# Designing a nanobody against a Methylocystis plasmid stabilization protein

The target, a plasmid stabilization protein from Methylocystis: MTRKVAFSNATLRDLDEIFEYLAEQSQDLARARRLLDSILDHLEKIASFSTMFGRPRDELALGLRGFAYKKYVIYLRYEGKSLLVVNILHARRDAQALFGPEGGPSP

The starting nanobody and first template, numbered sequentially along its chain: QVQLQESGGGLVQAGGSLRLSCAASGSDVIRNMKGWYRQAPGKQRELVAHSNRQGSTLYADSVKGRFTISRDNAKNTVYLQMNSLKPEDTAVYYCNALTINPELGRANYWGQGTQVTVSS

This is the structural model for those sequences.
């Protein structure tokens, strides 16, 4: 079963932040773009499998799953024929602060 | 589908200015990431200017302070204003849109390119 990848507004903001960070670190906008594209390619590949990817993270939000890719953790939720990407965060970020009682889910 | 058409290239003396245009058809430019790339003969294509979905901009160090990317959403057009041009800016310039659609995924669109030649 192949699912469609869907993106939350928070993920769209995360992708902008990731691109800007990668561009600053590499000082090479084309390389930063290729890294962004690799993340997006990987999401489409995951959505092509029938199995659900990632470790359950219900302690952060009900139905949330997370898996690592490069230096990021991709947070996602399986919603029928869609794979909703909820956030993409640098692995050193404190997810508890984002999804915990004070932070709440991204809009 | 998005179709992109560049215009505004040509021959210019060093120190001069050009404005490139990229007209888009078929979808909402406001939601697209936009970039200008250039490729000189024998070199890899490089990203020189980027505008995110909210209109924030980034530039390659080689053009920072001289080039400005901008948008006219009403005309579905992205511009590259190039000032203080140098011979090393000589290249074919391409515009690019990365569309991330919540329901359809992503698509990456390129224009055909426009030649910019800067003479000394």
């Amino acid at each position: 079963m192949t699912r469609k990848v869907a993106f939350s507004n928070a993920t769209l903001r995360d992708l902008d932040e990731i691109f800007e960070y990668l561009a600053e670190q590499s000082q090479d906008l084309a390389r930063a773009r290729r890294l962004l594209d690799s993340i997006l390619d990987h999401l489409e590949k995951i959505a092509s499998f029938s199995t659900m990817f990632g470790r359950p993270r219900d302690e952060l939000a009900l139905g949330l799953r997370g898996f690592a890719y490069k230096k990021y953790v991709i947070y996602l939720r399986y919603e029928g024929k869609s794979l909703l990407v909820v956030n993409i965060l640098h692995a050193r970020r404190d997810a508890q602060a984002l999804f915990g009682p004070e932070g709440g889910p991204s809009p | 589908q998005v179709q992109l058409q560049e215009s505004g290239g040509g021959l210019v003396q060093a120190g001069g200015s050009l404005r490139l245009s990229c007209a888009a058809s078929g979808s909402d430019v406001i939601r697209n990431m936009k970039g200008w790339y250039r490729q000189a003969p024998g070199k890899q294509r490089e990203l020189v200017a980027h505008s995110n979905r909210q209109g924030s901009t980034l530039y390659a160090d080689s053009v920072k302070g001289r080039f400005t990317i901008s948008r006219d959403n009403a005309k579905n057009t992205v511009y590259l204003q190039m000032n203080s041009l140098k011979p090393e800016d000589t290249a074919v310039y391409y515009c690019n849109a990365l569309t991330i659609n919540p329901e359809l995924g992503r698509a990456n669109y390129w224009g055909q390119g426009t030649q910019v030649t800067v003479s000394s």

Every structure and every effect on binding described here comes from computation, not measurement.

1. Q: The nanobody starts without a reliable pose, so its contacts are unknown. Can you tell me if M33I/N108T, in its CDR1 and CDR3 loops, compromises binding? A: Yes, predicted binding is compromised. This design also lacks a dependable pose, leaving no contacts to explain why. The template stays.

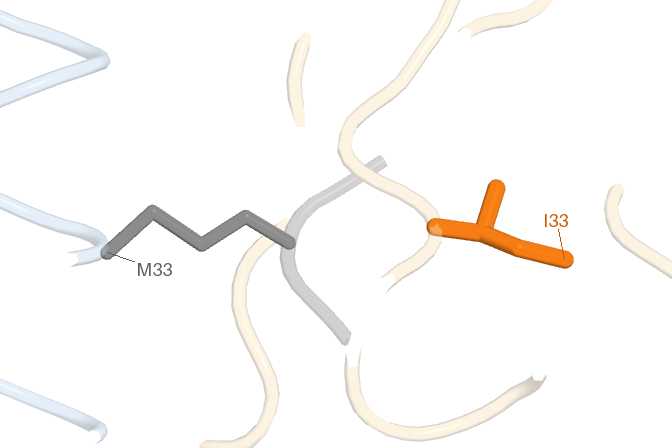
M33I, with the old binder laid onto the new pose (old side chain gray, new orange; target residues are blue in close-ups, though none is near enough here). Throughout, dashed lines are the polar contacts of just the one model drawn; only those that persist from model to model count as bonds in the text.

2. Q: N52D/S56G changes two CDR2 residues whose partners are likewise unknown. Does it help or hurt? A: It hurts predicted binding. Placement remains too uncertain to suggest a cause, and both swaps are dropped.

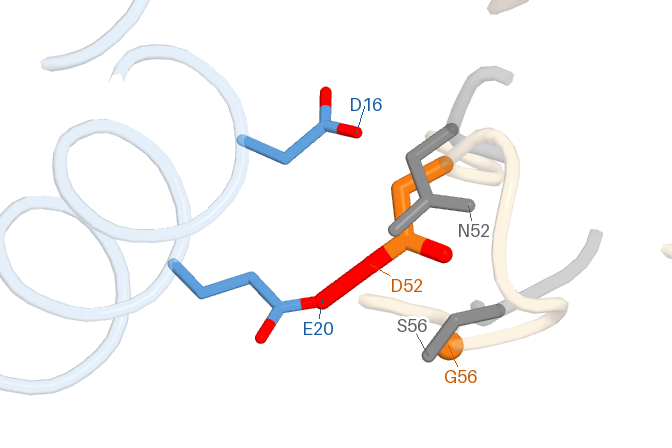
N52D/S56G with target D16 and E20.

3. Q: Does N101S/P102Y, at two CDR3 positions without established contacts, bring about stronger binding than the template's? A: Yes, stronger binding is predicted, and this becomes the template. S101 grazes target A6 and F7, while Y102 rests against target A6 and L84. Replacing proline may let the loop fit this strand surface, though neither swap is tested alone.

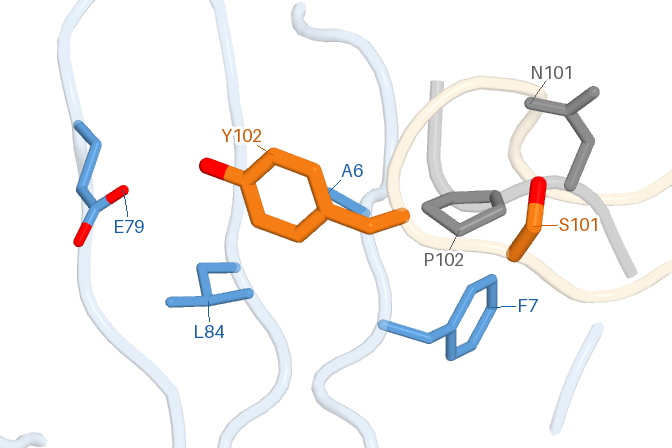
N101S/P102Y with target A6, F7, E79 and L84.

4. Q: CDR2's S56 brushes target E20, and CDR3's L104 brushes target K4. Can you tell me if S56K/L104G compromises binding? A: It doesn't; it strengthens predicted binding, and both swaps are kept. K56 forms salt bridges with target E20 and E24, while G104 has no steady partner. Binder L58 and L98 gain contacts with target E24 and L36, respectively. A positive charge plausibly suits this acidic patch.

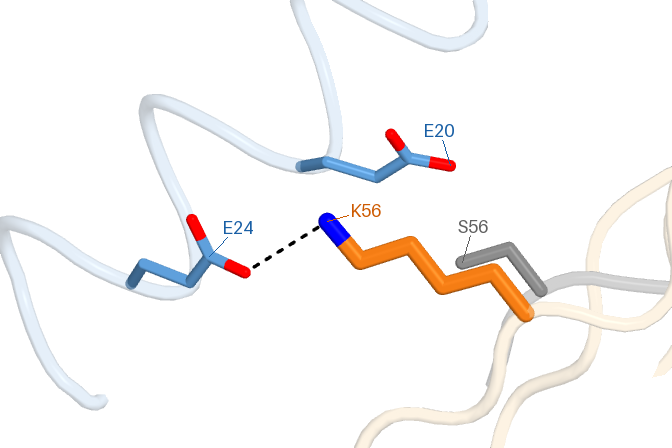
S56K with target E20 and E24.

5. Q: CDR1's I30 has no steady contact, and CDR2's R53 leans on target L12. Does I30S/R53S help or hurt? A: It helps predicted binding greatly, giving a new template. S30 remains unengaged. S53 keeps target L12 and adds hydrogen bonds to target D16, one involving backbone. Serine's close fit may outweigh the loss of the recent contacts with target E24 and L36, although I30S could also contribute.

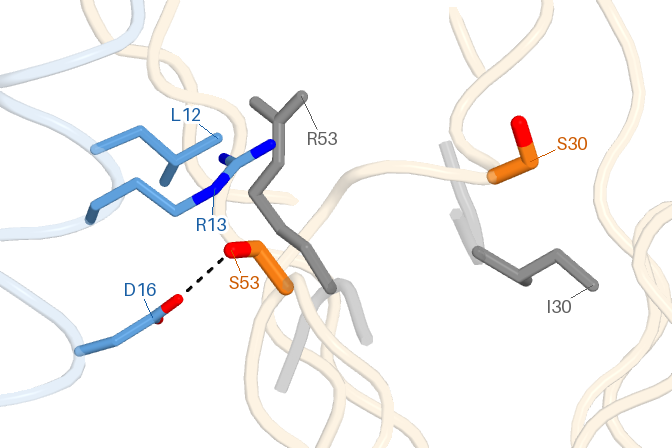
I30S/R53S with target L12, R13 and D16.

6. Q: CDR1's M33 lies against target L15 and D16, while CDR2's Q54 skims target R13 and D16. Does M33I/Q54V bind more strongly than the template? A: No, predicted binding weakens sharply, and the template stays. No reliable pose remains. Branched isoleucine may fit poorly where flexible methionine meets the helix.

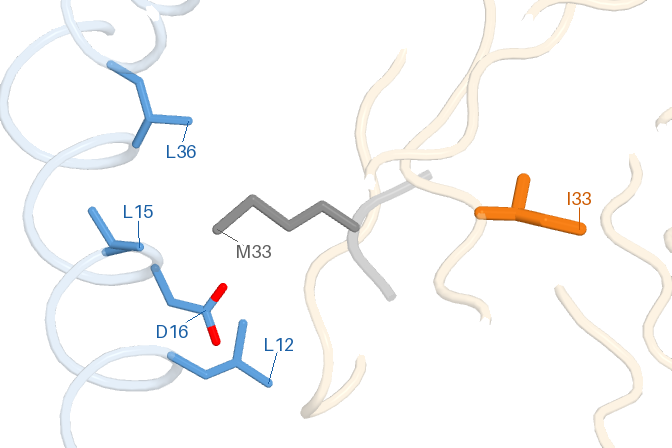
M33I laid onto the earlier design's pose, with target L12, L15, D16 and L36.

7. Q: CDR3's I100 nestles among target F7, L12, L15 and L40, sharing L15 with binder M33. Can you tell me if M33I/I100L compromises binding? A: Yes, predicted binding suffers badly, so neither swap stays. I33 has no steady contact, L100 loses target L15, and binder N52 and S53 lose contacts too. Renewed contacts with target E24 apparently cannot compensate.

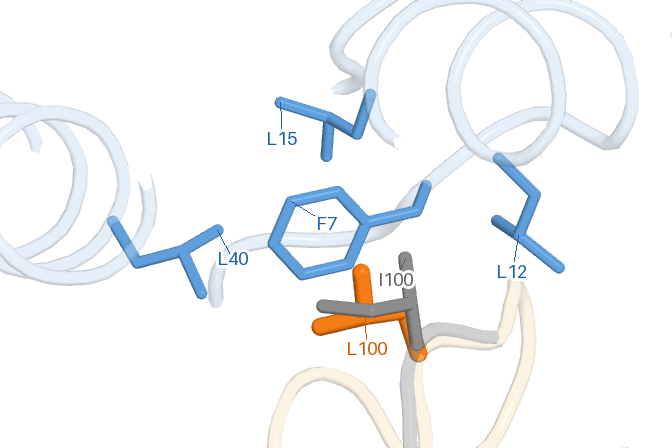
I100L with target F7, L12, L15 and L40.

8. Q: CDR2's L58 covers target F19 and E20, and I100 occupies its hydrophobic patch. Does L58F/I100L help or hurt? A: Neither; predicted binding is about the same, and the template stays. F58 adds target L29, while L100 again loses target L15. Leucine seems tolerable here, which points to M33I as the likelier problem in design 7.

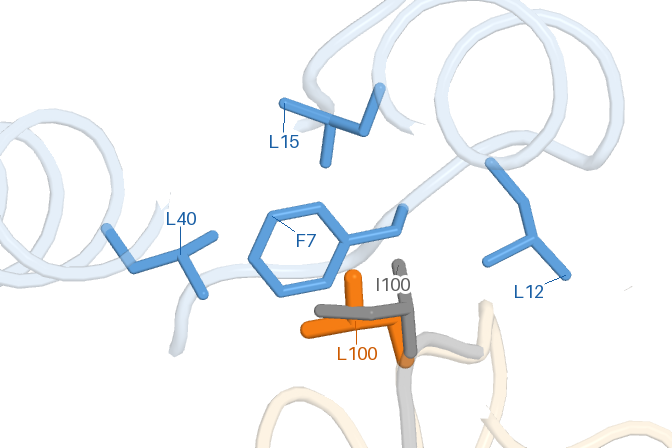
I100L with target F7, L12, L15 and L40.

9. Q: Binder Q54 only skims target R13 and D16, whereas L58 sits on target F19 and E20. Does Q54A/L58F bring about stronger binding? A: No; computed binding roughly matches the template, which is retained. A54 grazes target D16, and F58 again reaches target L29. The glutamine appears dispensable, and the larger ring brings no evident benefit.

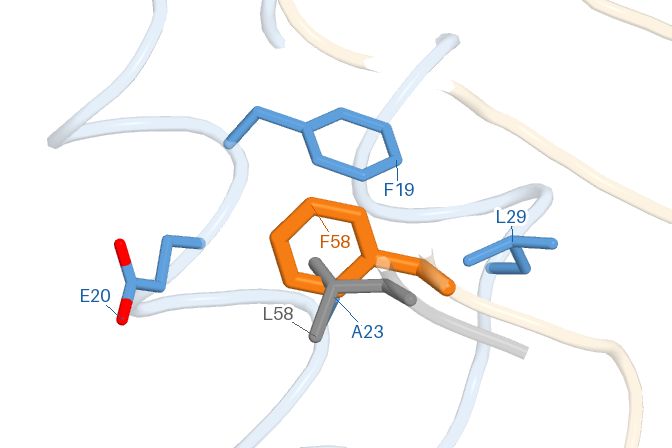
L58F with target F19, E20, A23 and L29.

10. Q: Binder M33 and N52 both press against target D16, with M33 also meeting target L15. Can you tell me if M33D/N52S compromises binding? A: Yes, predicted binding is severely compromised, and the design is dropped. D33 puts a negative charge beside target D16, S52 hardly reaches that residue, and binder S53 loses its hydrogen bonds to it. Charge repulsion is a likely cause.

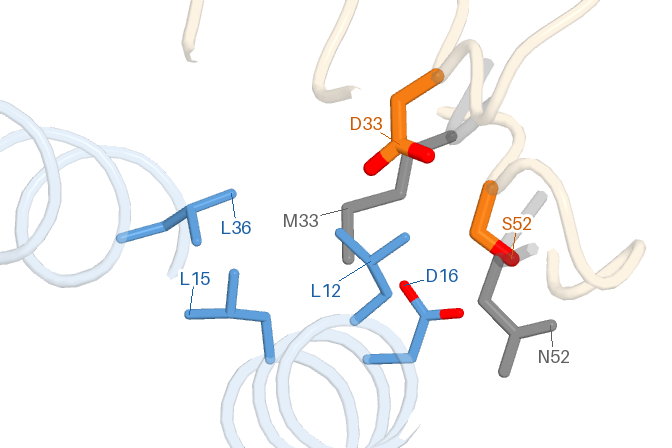
M33D/N52S with target L12, L15, D16 and L36.

11. Q: CDR3's R106 lies against target F7 and L40 and forms salt bridges with target D37 and D41. Does M33S/R106L, which also replaces the methionine on target L15 and D16, help or hurt? A: It hurts predicted binding greatly, and the template stays. The pose becomes unreliable. Serine lacks methionine's reach and leucine cannot form salt bridges, so either swap could be responsible.

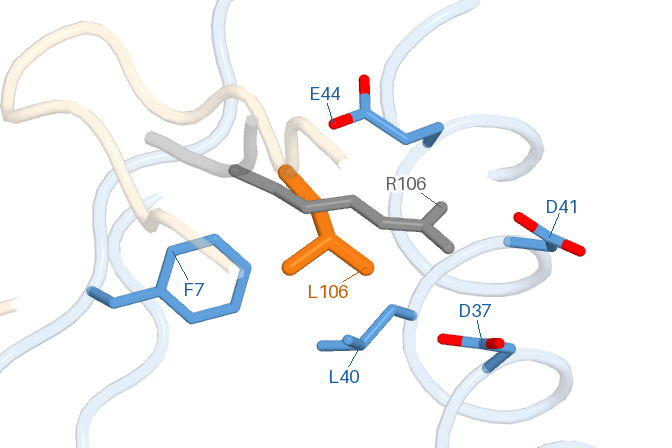
R106L laid onto the earlier design's pose, with target F7, D37, L40, D41 and E44.

12. Q: CDR1's R31 grazes target L12, and binder L58 contacts target F19 and E20. Does R31K/L58P bind more strongly than the template? A: No, modelled binding weakens, and neither swap is kept. K31 still grazes target L12. P58 keeps target F19 but trades E20 for A23 and L29, while binder L98 loses target R33. Proline may constrain the backbone unfavorably.

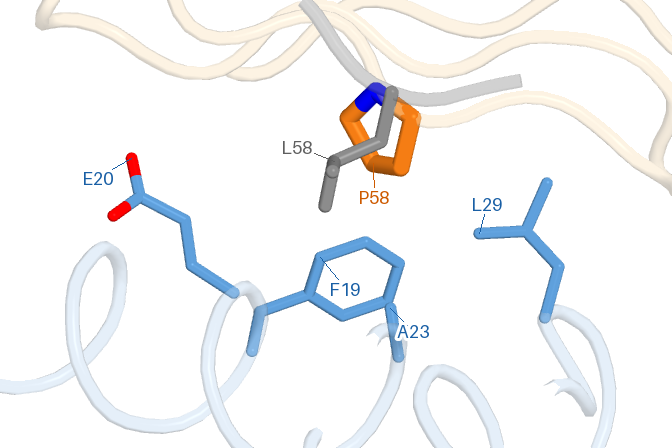
L58P with target F19, E20, A23 and L29.

13. Q: In CDR3, Y102 rests on target A6 and L84 and shares a backbone hydrogen bond with target F7, while G105 brushes target V5 and F7. Can you tell me if Y102T/G105L compromises binding? A: Yes, predicted binding falls steeply, so the template stays. T102 keeps only the backbone bond, L105 finds no steady partner, and binder S101 loses its own backbone bond to target F7. Losing the ring, glycine's flexibility or both may loosen the loop.

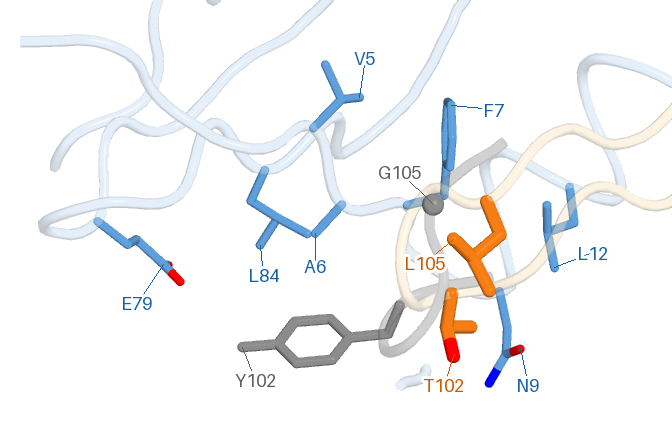
Y102T/G105L with target V5, A6, F7, N9, L12, E79 and L84.

14. Q: Binder S53 touches target L12 and hydrogen-bonds to target D16, while CDR3's L98 leans on target R33. Does S53D/L98I help or hurt? A: It hurts predicted binding severely and is discarded. The pose shifts, I98 meets target L36 and L40, and binder M33 loses its packing. D53 sits near target D16, again suggesting repulsion.

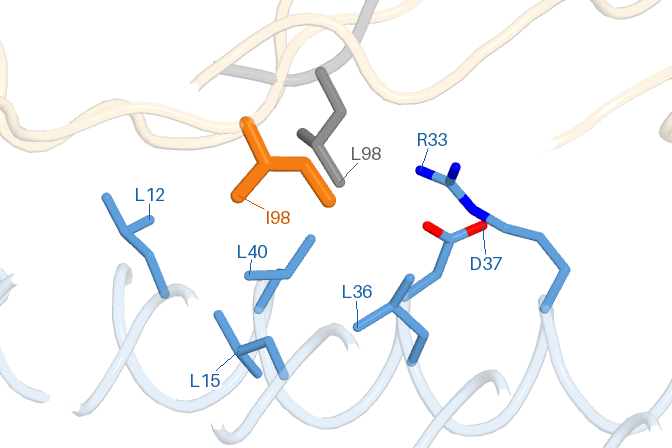
L98I with target L12, L15, R33, L36, D37 and L40.

15. Q: Does S53T/L98F, replacing those same partners of target L12, D16 and R33, bring about stronger binding? A: No, predicted binding weakens greatly, and the template stays. In a shifted pose, T53 still bonds to target D16 but loses L12, and F98 contacts target R33 and L36. Binder M33 loses target L15, and framework Y37 loses its hydrogen bond to target R33. Extra bulk at either position may displace the nanobody.

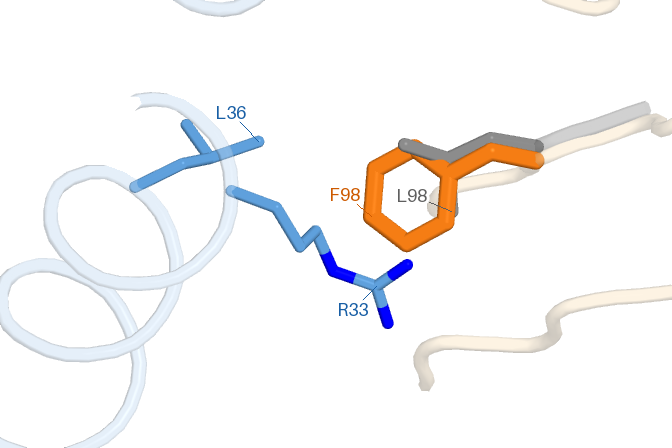
L98F with target R33 and L36, the old binder laid onto the new pose.

16. Q: Binder S53 holds target L12 and D16, and G105 skims target V5 and F7. Can you tell me if S53N/G105Y compromises binding? A: Yes, predicted binding is far weaker, and both swaps are dropped. N53 only brushes target D16, and Y105 has no steady contact. Binder Y102 leaves target L84 for N9 and L12, and S101 loses its backbone bond. Either swapped position may need a small residue.

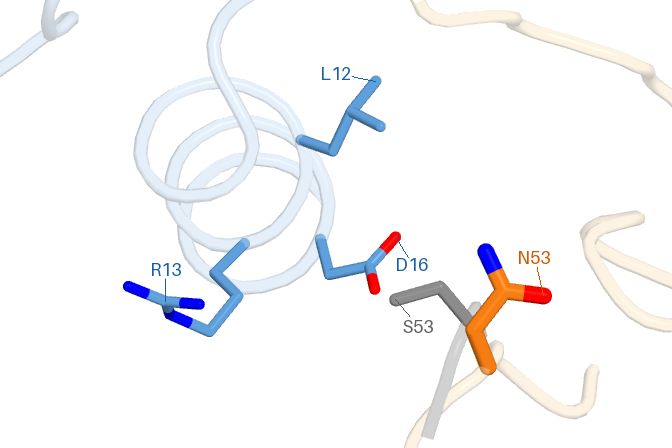
S53N with target L12, R13 and D16.

The best overall is design 5, which carries I30S/R53S/S56K/N101S/P102Y/L104G. Its interface is confidently modelled, and its predicted binding is far stronger than the start's.

Its sequence: QVQLQESGGGLVQAGGSLRLSCAASGSDVSRNMKGWYRQAPGKQRELVAHSNSQGKTLYADSVKGRFTISRDNAKNTVYLQMNSLKPEDTAVYYCNALTISYEGGRANYWGQGTQVTVSS

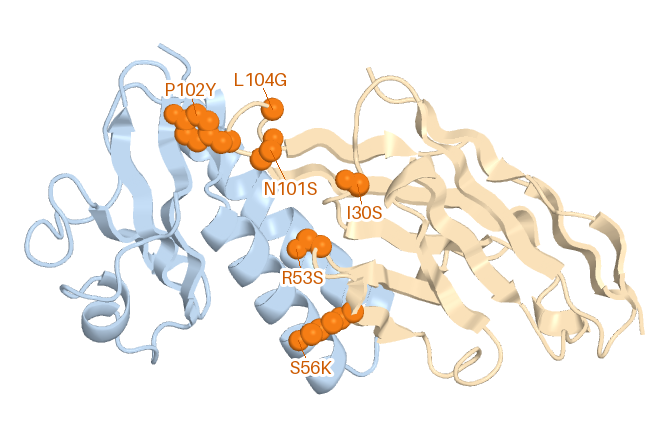
The final complex, target pale blue and binder pale orange, with side chains that differ from the start as orange spheres.

What does this target want from a binder? Since all swaps come in pairs, preferences at single positions are inferences. In CDR3, the predictions favor an aliphatic residue at 100 against target F7, L12 and L40, with S101 and Y102 bonding to the backbone of target F7 and the tyrosine covering target A6 and L84. They also favor a small, flexible G105 and a long, positive R106 beside target D37 and D41.

Along the target's helices, they favor flexible, hydrophobic M33 against target L15 and D16, small, polar S53 bonding to target D16, and leucine or phenylalanine at 58 over target F19. Binder Y37, N96 and N108 hydrogen-bond to target R33, with L98 lying against it.

The predictions disfavor acidic side chains near target D16, replacing M33, enlarging binder positions 53 or 105, and proline at 58. New contacts elsewhere do not appear to make up for disturbing this core.